# Reworking an antibody Fv against a single-stranded DNA-binding protein

The starting design was an antibody Fv that lay across the strands and loops of a single-stranded DNA-binding protein from Betaproteobacteria. All structures and binding outcomes here were computed, and none was measured in an experiment.

Target: MITALVTGKLAALAQSRSDGPSGRPFVTARLQVRQDAGDFVAVFASAADPAVMRTLLEAEPGATLTLGGELVASVWMPEDGSPVRPSLRLHADQVTVLRPSRRRVRQLREKGEVSS

Starting design: VH: QVQLVQSGAEVKKPGASVKVSCKASGYTFTDHAINWVRQAPGQGLEWMGWINPKEGRTNYAQKVQGRVTMTADTSTSTAYMDLRSLRSDDTAVYYCARPYSTYGLTEGDNEAVWGQGTTVTVSS VL: DIVMTQTPLSLSVTPGQPASISCKSSQSLLNDYYIDLLYWYLQKPGQPPQLLIYEASNRASGVPDRFSGSGSGTDFTLKISRVEAEDVGIYYCMQLRKGLYTFGQGTKVEIK

Co-folded model of the target and the binder:
Amino acid sequence: MITALVTGKLAALAQSRSDGPSGRPFVTARLQVRQDAGDFVAVFASAADPAVMRTLLEAEPGATLTLGGELVASVWMPEDGSPVRPSLRLHADQVTVLRPSRRRVRQLREKGEVSS
Amino acid sequence: QVQLVQSGAEVKKPGASVKVSCKASGYTFTDHAINWVRQAPGQGLEWMGWINPKEGRTNYAQKVQGRVTMTADTSTSTAYMDLRSLRSDDTAVYYCARPYSTYGLTEGDNEAVWGQGTTVTVSS
Amino acid sequence: DIVMTQTPLSLSVTPGQPASISCKSSQSLLNDYYIDLLYWYLQKPGQPPQLLIYEASNRASGVPDRFSGSGSGTDFTLKISRVEAEDVGIYYCMQLRKGLYTFGQGTKVEIK
């Protein structure tokens, strides 16, 4: 078992899902993670903890998040014809918002809830 | 800045061939597929295929299978689309495109980028 | 083969009014990573297509908040909350499953 903390940008809106057999809710999210060589890798997160789910669903693309949990590594063949990529799946049980998206900051400014 | 710059307009007769170029800049050429899409006058967008520049892998739309060859020159960061046995219904604007991708990109690589288009006219 | 069906094919809108475009696929566009591989493009007159919405619901960089995408699986919707003159053009949905790209027929949006 690999336990990891992963910091990256939320690449797309997190999605609410339901487990077919049990009906239990979970959330899926994709992070774009910068590596030292200037490359990005995708991390595919899932979460079933209610607090983690709420935080992910409230986040917008461009937010910087740290997710903690069990990491599973494999190989991914992108459907768009791109070169083969690593696939990193994270079963997240922890989340921290490090930086909100630029869109979210703009919305707070427009509502008079500006923080500097 | 990511750019795709295409070769100029072509006028061809039926039965001829055309080779359109697409020069990429501002990103790692081998990290993304290049797609070719055409649009006949007054018609919708029609996907023709893609090439993976790293491996030279291609996938062609059935409608043009057997008449098209897509290639890439990684030393010049240039993709090519060669369409043979031209017919009058091949008259179209031909676009190259790098579609949106979130798969392990360098900064700024996540945007969709389209070439300016190349008009190919096939007439007798 | 995945068939993409857009409705309507043509739409005349009074400026400032909402517009809605439907895109339906013959097969699910949701992949094994729970990503809907559905994209919305706008082609303005005389221009190449430009991306509006990626992965069903996410606005591309620089796209105004009046554009929104929704749906999952086979049924997708693009909404424009208030149509402006610069929104005139042809809107395409596009899918990307199993290494194949398929465009919808296009929806022409005009100001009346």
């Amino acid at each position: 078992m690999i336990t990891a903390l992963v910091t990256g940008k939320l690449a797309a809106l997190a999605q609410s899902r339901s487990d077919g057999p049990s009906g239990r809710p979970f959330v899926t999210a994709r992070l774009q993670v910068r590596q030292d060589a200037g490359d990005f890798v995708a991390v595919f997160a899932s979460a079933a903890d209610p607090a983690v789910m709420r935080t992910l669903l409230e986040a917008e693309p461009g937010a910087t998040l740290t997710l903690g949990g069990e990491l599973v590594a494999s190989v991914w063949m992108p459907e768009d014809g791109s070169p083969v990529r690593p696939s990193l799946r994270l079963h997240a049980d922890q989340v921290t918002v490090l930086r909100p998206s630029r869109r979210r900051v703009r919305q707070l400014r427009e509502k008079g809830e500006v923080s500097s | 800045q990511v750019q795709l710059v295409q070769s100029g307009a072509e006028v061809k007769k039926p039965g001829a061939s055309v080779k359109v170029s697409c020069k990429a800049s501002g990103y790692t050429f081998t990290d993304h597929a290049i797609n070719w899409v055409r649009q006949a006058p007054g018609q919708g967008l029609e996907w023709m295929g893609w090439i993976n520049p790293k491996e030279g892998r291609t996938n062609y739309a059935q409608k043009v299978q057997g008449r098209v060859t897509m290639t890439a020159d990684t030393s010049t960061s240039t993709a090519y689309m060669d369409l043979r046995s031209l017919r009058s219904d091949d008259t179209a604007v031909y676009y190259c495109a790098r579609p949106y991708s979130t798969y392990g990109l360098t900064e700024g690589d996540n945007e969709a980028v389209w070439g300016q288009g190349t008009t190919v006219t096939v007439s007798s | 083969d995945i068939v993409m069906t857009q409705t309507p094919l043509s739409l005349s809108v009074t400026p400032g009014q909402p517009a809605s475009i439907s895109c339906k696929s013959s097969q699910s566009l949701l992949n094994d990573y729970y990503i809907d591989l559905l994209y919305w493009y706008l082609q303005k007159p005389g221009q190449p297509p430009q991306l509006l919405i990626y992965e069903a619901s996410n606005r591309a960089s620089g796209v105004p908040d009046r554009f929104s995408g929704s749906g999952s699986g086979t049924d997708f919707t693009l909404k424009i909350s208030r149509v402006e003159a610069e929104d005139v053009g042809i809107y395409y949905c596009m899918q990307l499953r199993k290494g194949l790209y398929t465009f919808g027929q296009g929806t022409k949006v005009e100001i009346k």

Numbering runs sequentially along each chain, not by an antibody scheme. Binder residues are labelled VH or VL, and unlabelled residues belong to the target.

CDR-H1, CDR-H2 and CDR-L3 gathered around the target loop from Glu79 to Pro83. CDR-H3 reached Phe40, Trp76 and Arg85, CDR-L1 lay on the strand face bearing Phe44 and Arg89, and CDR-L2 met Ala12 and Arg30. Each round made swaps in the template, meaning the best design so far.

## The VL loops and neighbouring CDR-H3

Round 1 tried VL Y33W + L37F, and predicted binding ended up about as good as before. In CDR-L1, VL Tyr33 had packed against Phe44, Trp76 and Arg89 and hydrogen-bonded to Ser87. Tryptophan kept only Trp76 and Arg89, while VH Thr102 picked up Phe44, perhaps compensating. VL Leu37 had only grazed Glu79, and phenylalanine found no lasting partner.

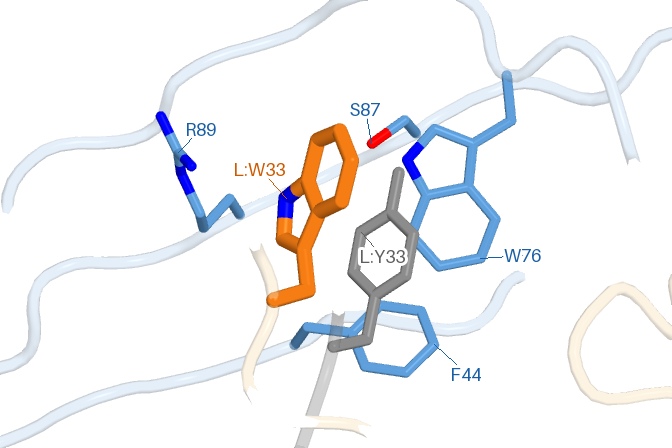
VL Y33W beside Phe44, Trp76, Ser87 and Arg89, with the old side chain gray, the new one orange and target residues blue. The close-ups each come from a single predicted structure, whose polar contacts are dashed; the text counts only contacts that most of the models share.

Swapping in VL S57D in round 2 left modelled binding level with the template. This CDR-L2 serine had brushed Leu13 and Gln15. Aspartate hydrogen-bonded to Gln15, but a bond at the rim may do little more than replace one to water.

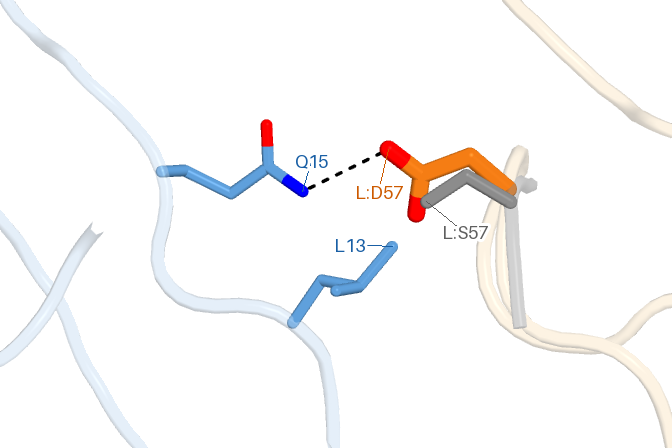
VL S57D near Leu13 and Gln15.

Per the model, round 3's VL Y34E probably left recognition intact. The tyrosine had rested on Arg17, Phe26 and Thr28. Glutamate kept the Thr28 packing and the backbone hydrogen bond to Arg17, and VL Tyr54 gained Ala12. The ring seemed dispensable.

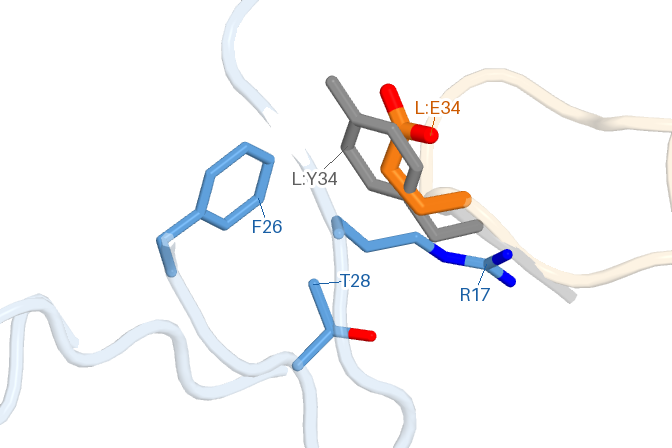
VL Y34E with Arg17, Phe26 and Thr28.

As for round 4, VH Y103F + VL Y34R, predicted binding hardly moved. VH Tyr103 in CDR-H3 had packed on Trp76, Pro78, Asp80 and Arg85, with a backbone bond to Arg85. Phenylalanine settled instead on Ala42, Phe44 and Trp76, a plausible home for a nonpolar ring. VL Arg34 kept the backbone bond to Arg17 and formed a salt bridge with Asp19, so either charge appeared acceptable there.

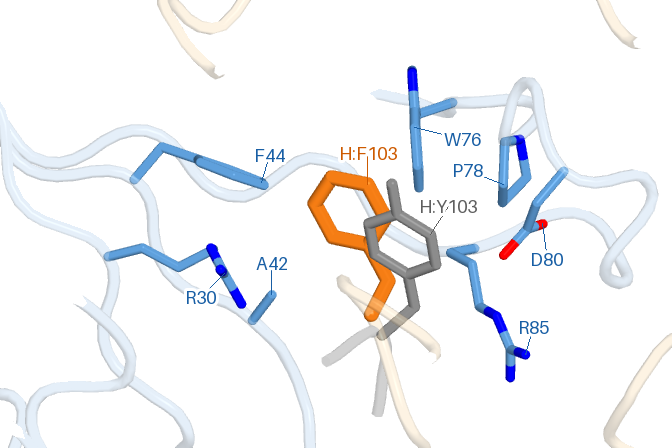
VH Y103F among Phe44, Trp76, Pro78, Asp80 and Arg85.

With VL Y54F + N58L in round 5, the design was expected to bind much like the template. These swaps removed the hydrogen bonds from framework VL Tyr54 to the Ala11 backbone and from VL Asn58 to the Leu13 backbone. Leucine still packed on Ala12, and the polar contacts along this edge looked optional.

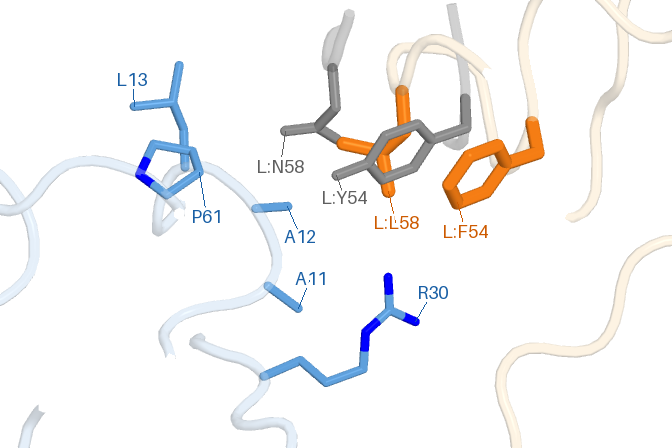
VL N58L and Y54F near Ala11, Ala12 and Leu13.

## Around the target's Gly81 loop

In round 6, the model indicated that VH A33F + VH L105S + VL Y33D probably impaired recognition severely. VH Ala33 had sat against Gly81, VH Leu105 had paired backbones with Phe40, and VL Tyr33 had covered Phe44 and Trp76. The variant could not be placed reliably, so its contacts were unknown. Crowding at Gly81 or putting a charge on the aromatic patch were both possible causes.

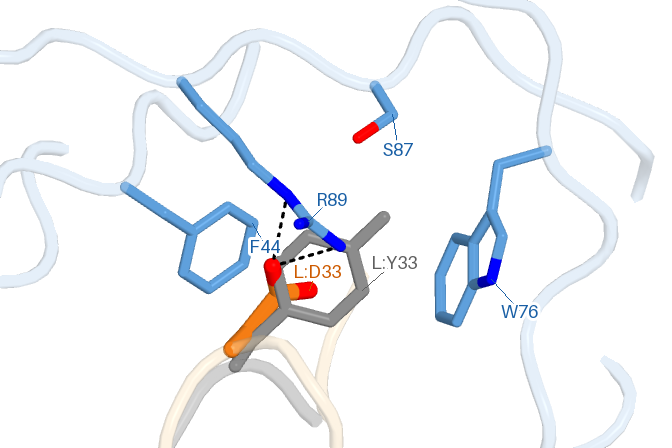
VL Y33D with Phe44, Trp76, Ser87 and Arg89.

For VH S101Y + VL E55W, round 7, computed binding stayed about the same. VH Ser101 had skimmed Asp80 and Ser82. Tyrosine packed on and hydrogen-bonded to Arg85, but VH Tyr103 lost its backbone bond to that arginine. VL Trp55 replaced a salt bridge to Arg30 with packing. The gains and losses may have cancelled.

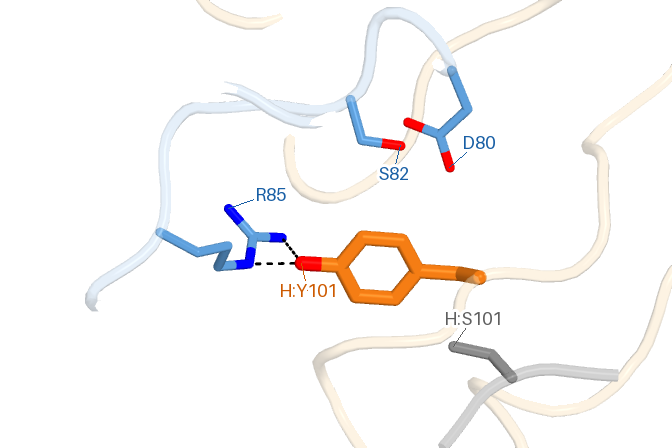
VH S101Y near Asp80, Ser82 and Arg85.

Putting in VL Y34L in round 8 gave a predicted binder on a par with the template. Leucine packed on Arg17 and Phe26 but let go of Thr28. Every residue tried here kept the backbone bond to Arg17, which suggested that the main chain mattered more than the side chain.

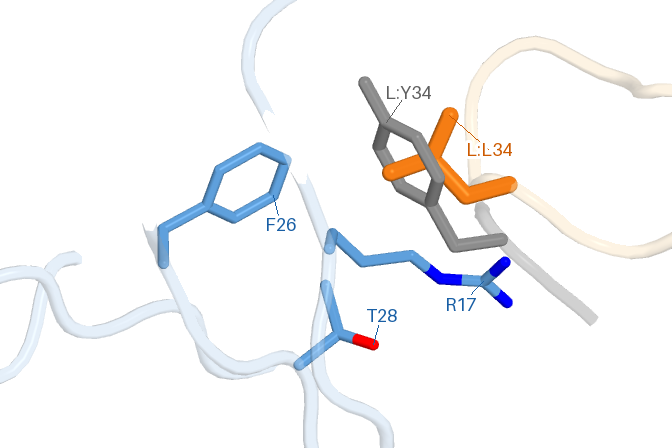
VL Y34L beside Arg17, Phe26 and Thr28.

According to the model, VH A33K in round 9 probably damaged recognition badly. Lysine replaced the CDR-H1 methyl group that touched Gly81, and no dependable arrangement of the complex emerged. Glycine allows a very close approach, so a long side chain likely had no room. That would also fit phenylalanine in round 6.

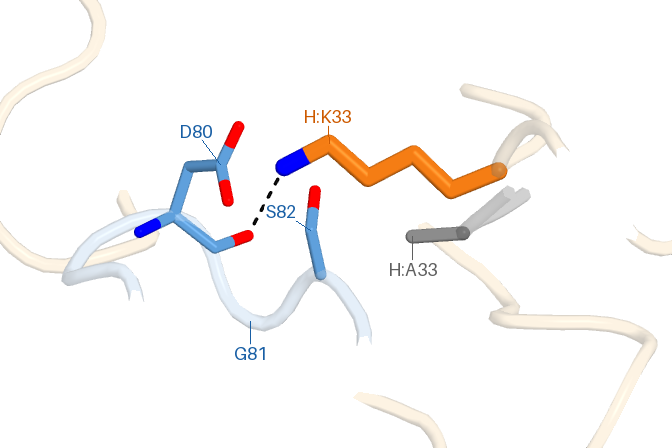
VH A33K by Asp80, Gly81 and Ser82.

As for VH S101N + VL L37E in round 10, predicted binding was essentially unchanged. The asparagine traded faint contact with Asp80 and Ser82 for faint contact with Arg85. The glutamate lost leucine's slight touch on Glu79, while VH Trp50 gained Asp80. Neither swapped position had much grip before or after. The starting design was still the template.

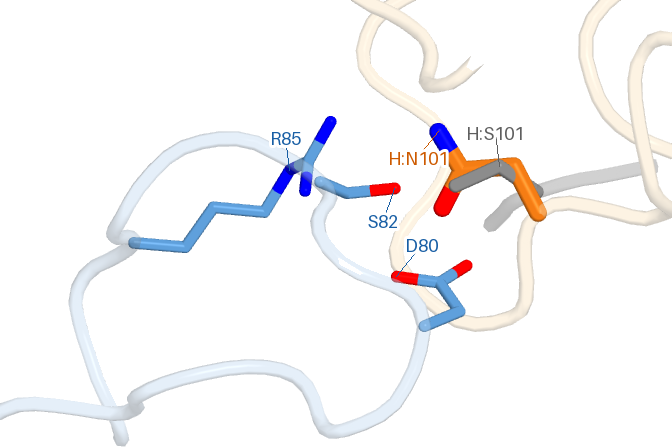
VH S101N near Asp80, Ser82 and Arg85.

## The Phe44 and Trp76 patch

Swapping in VH Y103W + VH T106H + VL Y33F in round 11 produced a stronger predicted binder, which became the template. VH Trp103 spanned Phe44, Trp76 and Arg85, a surface suited to a broad indole ring. VH His106 hydrogen-bonded to Asp39, which threonine had scarcely reached. VL Phe33 kept its packing on Phe44, Trp76 and Arg89 without the Ser87 bond. Elsewhere, VH Arg57 bonded to the Gly81 backbone and the VL Asp32 backbone to Arg89. No single swap could be credited.

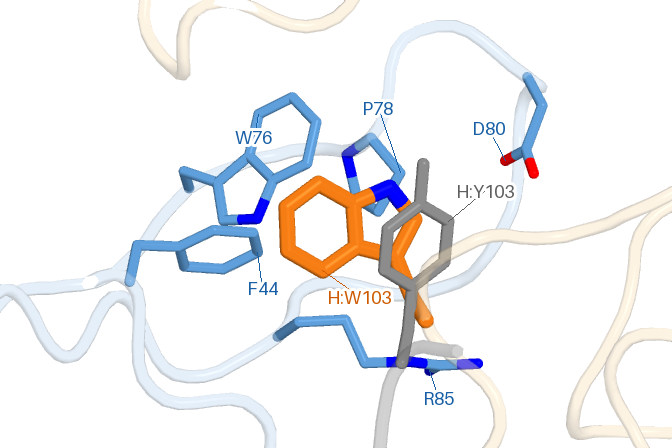
VH Y103W with Phe44, Trp76, Pro78, Asp80 and Arg85.

Per the model, round 12's VH R57K + VL N31W + VL F33Y probably weakened recognition sharply. VH Arg57 had bonded to the backbone of Gly81 and Ser82, and lysine held neither. VL Trp31 packed on Trp76 and bonded to Glu79, which asparagine had only brushed, while VL Tyr33 lost Trp76. The bond from VL Asp32 to Arg89 also went. Since tyrosine had served at VL 33 originally, the lost arginine or the bulky tryptophan seemed likelier causes.

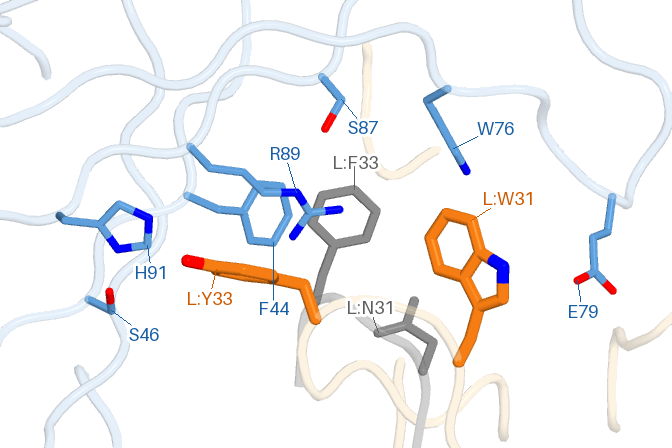
VL F33Y and N31W near Phe44, Trp76, Glu79 and Arg89.

As for VL D32Y in round 13, predicted binding improved, and the swap was carried forward. Aspartate had offered Arg89 only a backbone bond. Tyrosine hydrogen-bonded to Arg89 and packed on both it and Trp76, although VH Asn52 slipped off Pro83. Aromatic rings sit well against arginine and tryptophan, which probably explained the gain.

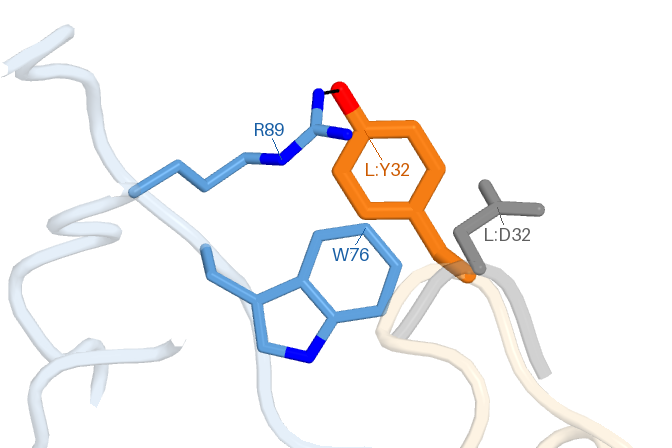
VL D32Y against Trp76 and Arg89.

## CDR-H3 and its surroundings

With VH L105V + VL Y54Q swapped in for round 14, modelled binding grew stronger, and both joined the template. Valine kept the backbone pairing with Phe40 but dropped leucine's packing on Arg85. Glutamine gave up the Ala11 bond, VL Asn58 lost its bond to Leu13, and VL Ile35 gained Arg30. Valine's preference for extended backbone may have helped, but the contacts did not clearly explain the result.

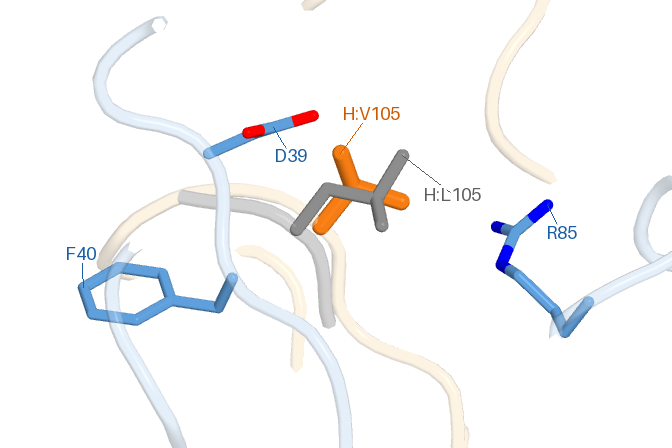
VH L105V near Asp39, Phe40 and Arg85.

The model suggested that VH W103H + H106L, in round 15, probably hurt recognition greatly. VH His103 retained Phe44 and Arg85 but lost Trp76 and Pro78, plausibly because its ring was too small and polar. VH Leu106 left Asp39 and only skimmed Gly38 and Phe40. VH Ser101 also lost a hydrogen bond to Asp80. Either swap could have been responsible.

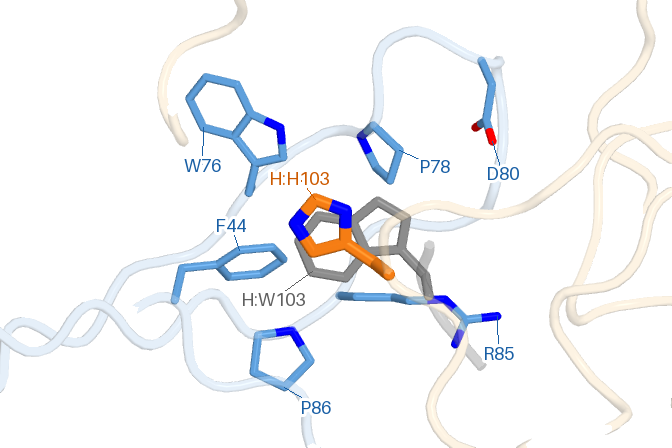
VH W103H among Phe44, Trp76, Pro78 and Arg85.

For round 16, VH D31H + VH T102Q + VL L96N, predicted binding ended up far worse. VH His31 kept the backbone bond to Arg85 but removed a negative charge near it. VH Gln102 still packed on Arg30 and Phe44 and added a bond to Arg30. VL Asn96 largely withdrew from Glu79 and Asp80, where leucine had packed. VH Ser101 lost Asp80, VH His106 lost Asp39 and VL Ile35 lost Arg30. This loosening may have outweighed the new contacts.

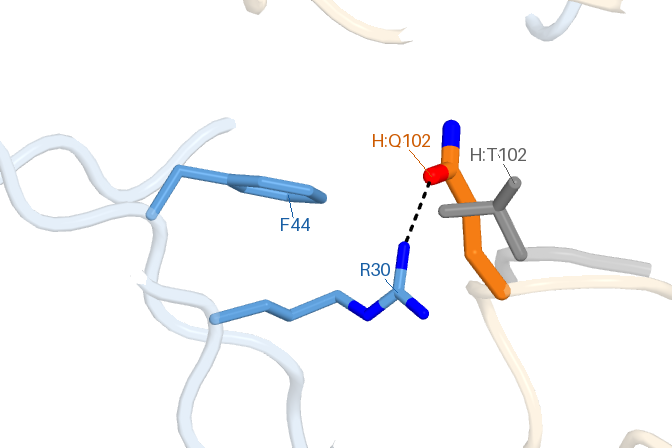
VH T102Q beside Arg30 and Phe44.

## What the target wants

The best design came from round 14 and carried VH Y103W + L105V + T106H and VL D32Y + Y33F + Y54Q. It had a confidently modelled interface and was predicted to bind far better than the start.

Final design: VH: QVQLVQSGAEVKKPGASVKVSCKASGYTFTDHAINWVRQAPGQGLEWMGWINPKEGRTNYAQKVQGRVTMTADTSTSTAYMDLRSLRSDDTAVYYCARPYSTWGVHEGDNEAVWGQGTTVTVSS VL: DIVMTQTPLSLSVTPGQPASISCKSSQSLLNYFYIDLLYWYLQKPGQPPQLLIQEASNRASGVPDRFSGSGSGTDFTLKISRVEAEDVGIYYCMQLRKGLYTFGQGTKVEIK

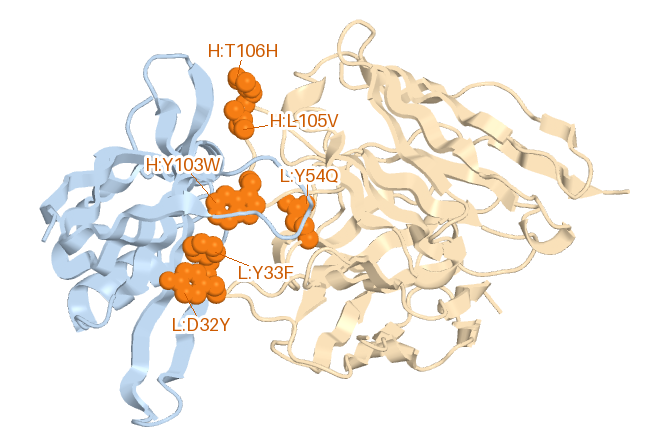
The final complex, with the target pale blue, the binder pale orange and side chains differing from the start as orange spheres.

The predictions favored aromatic cover over Phe44, Trp76, Arg85 and Arg89, supplied by VH Trp103, VL Phe33 and VL Tyr32, the last having the clearest individual support. They also favored a close fit around the Gly81 loop, with small VH Ala33 and, less certainly, VH Arg57 and VL Leu96. The best design paired the VH Val105 backbone with Phe40 and set VH His106 against Asp39. VL positions 34, 37, 54, 55, 57 and 58 tolerated the swaps tried.

The clearest thing to avoid was bulk at VH 33. Histidine at VH 103 and aspartate at VL 33 were also suspect, though only tested alongside other swaps. Extra polar contacts at the rim brought no predicted gain.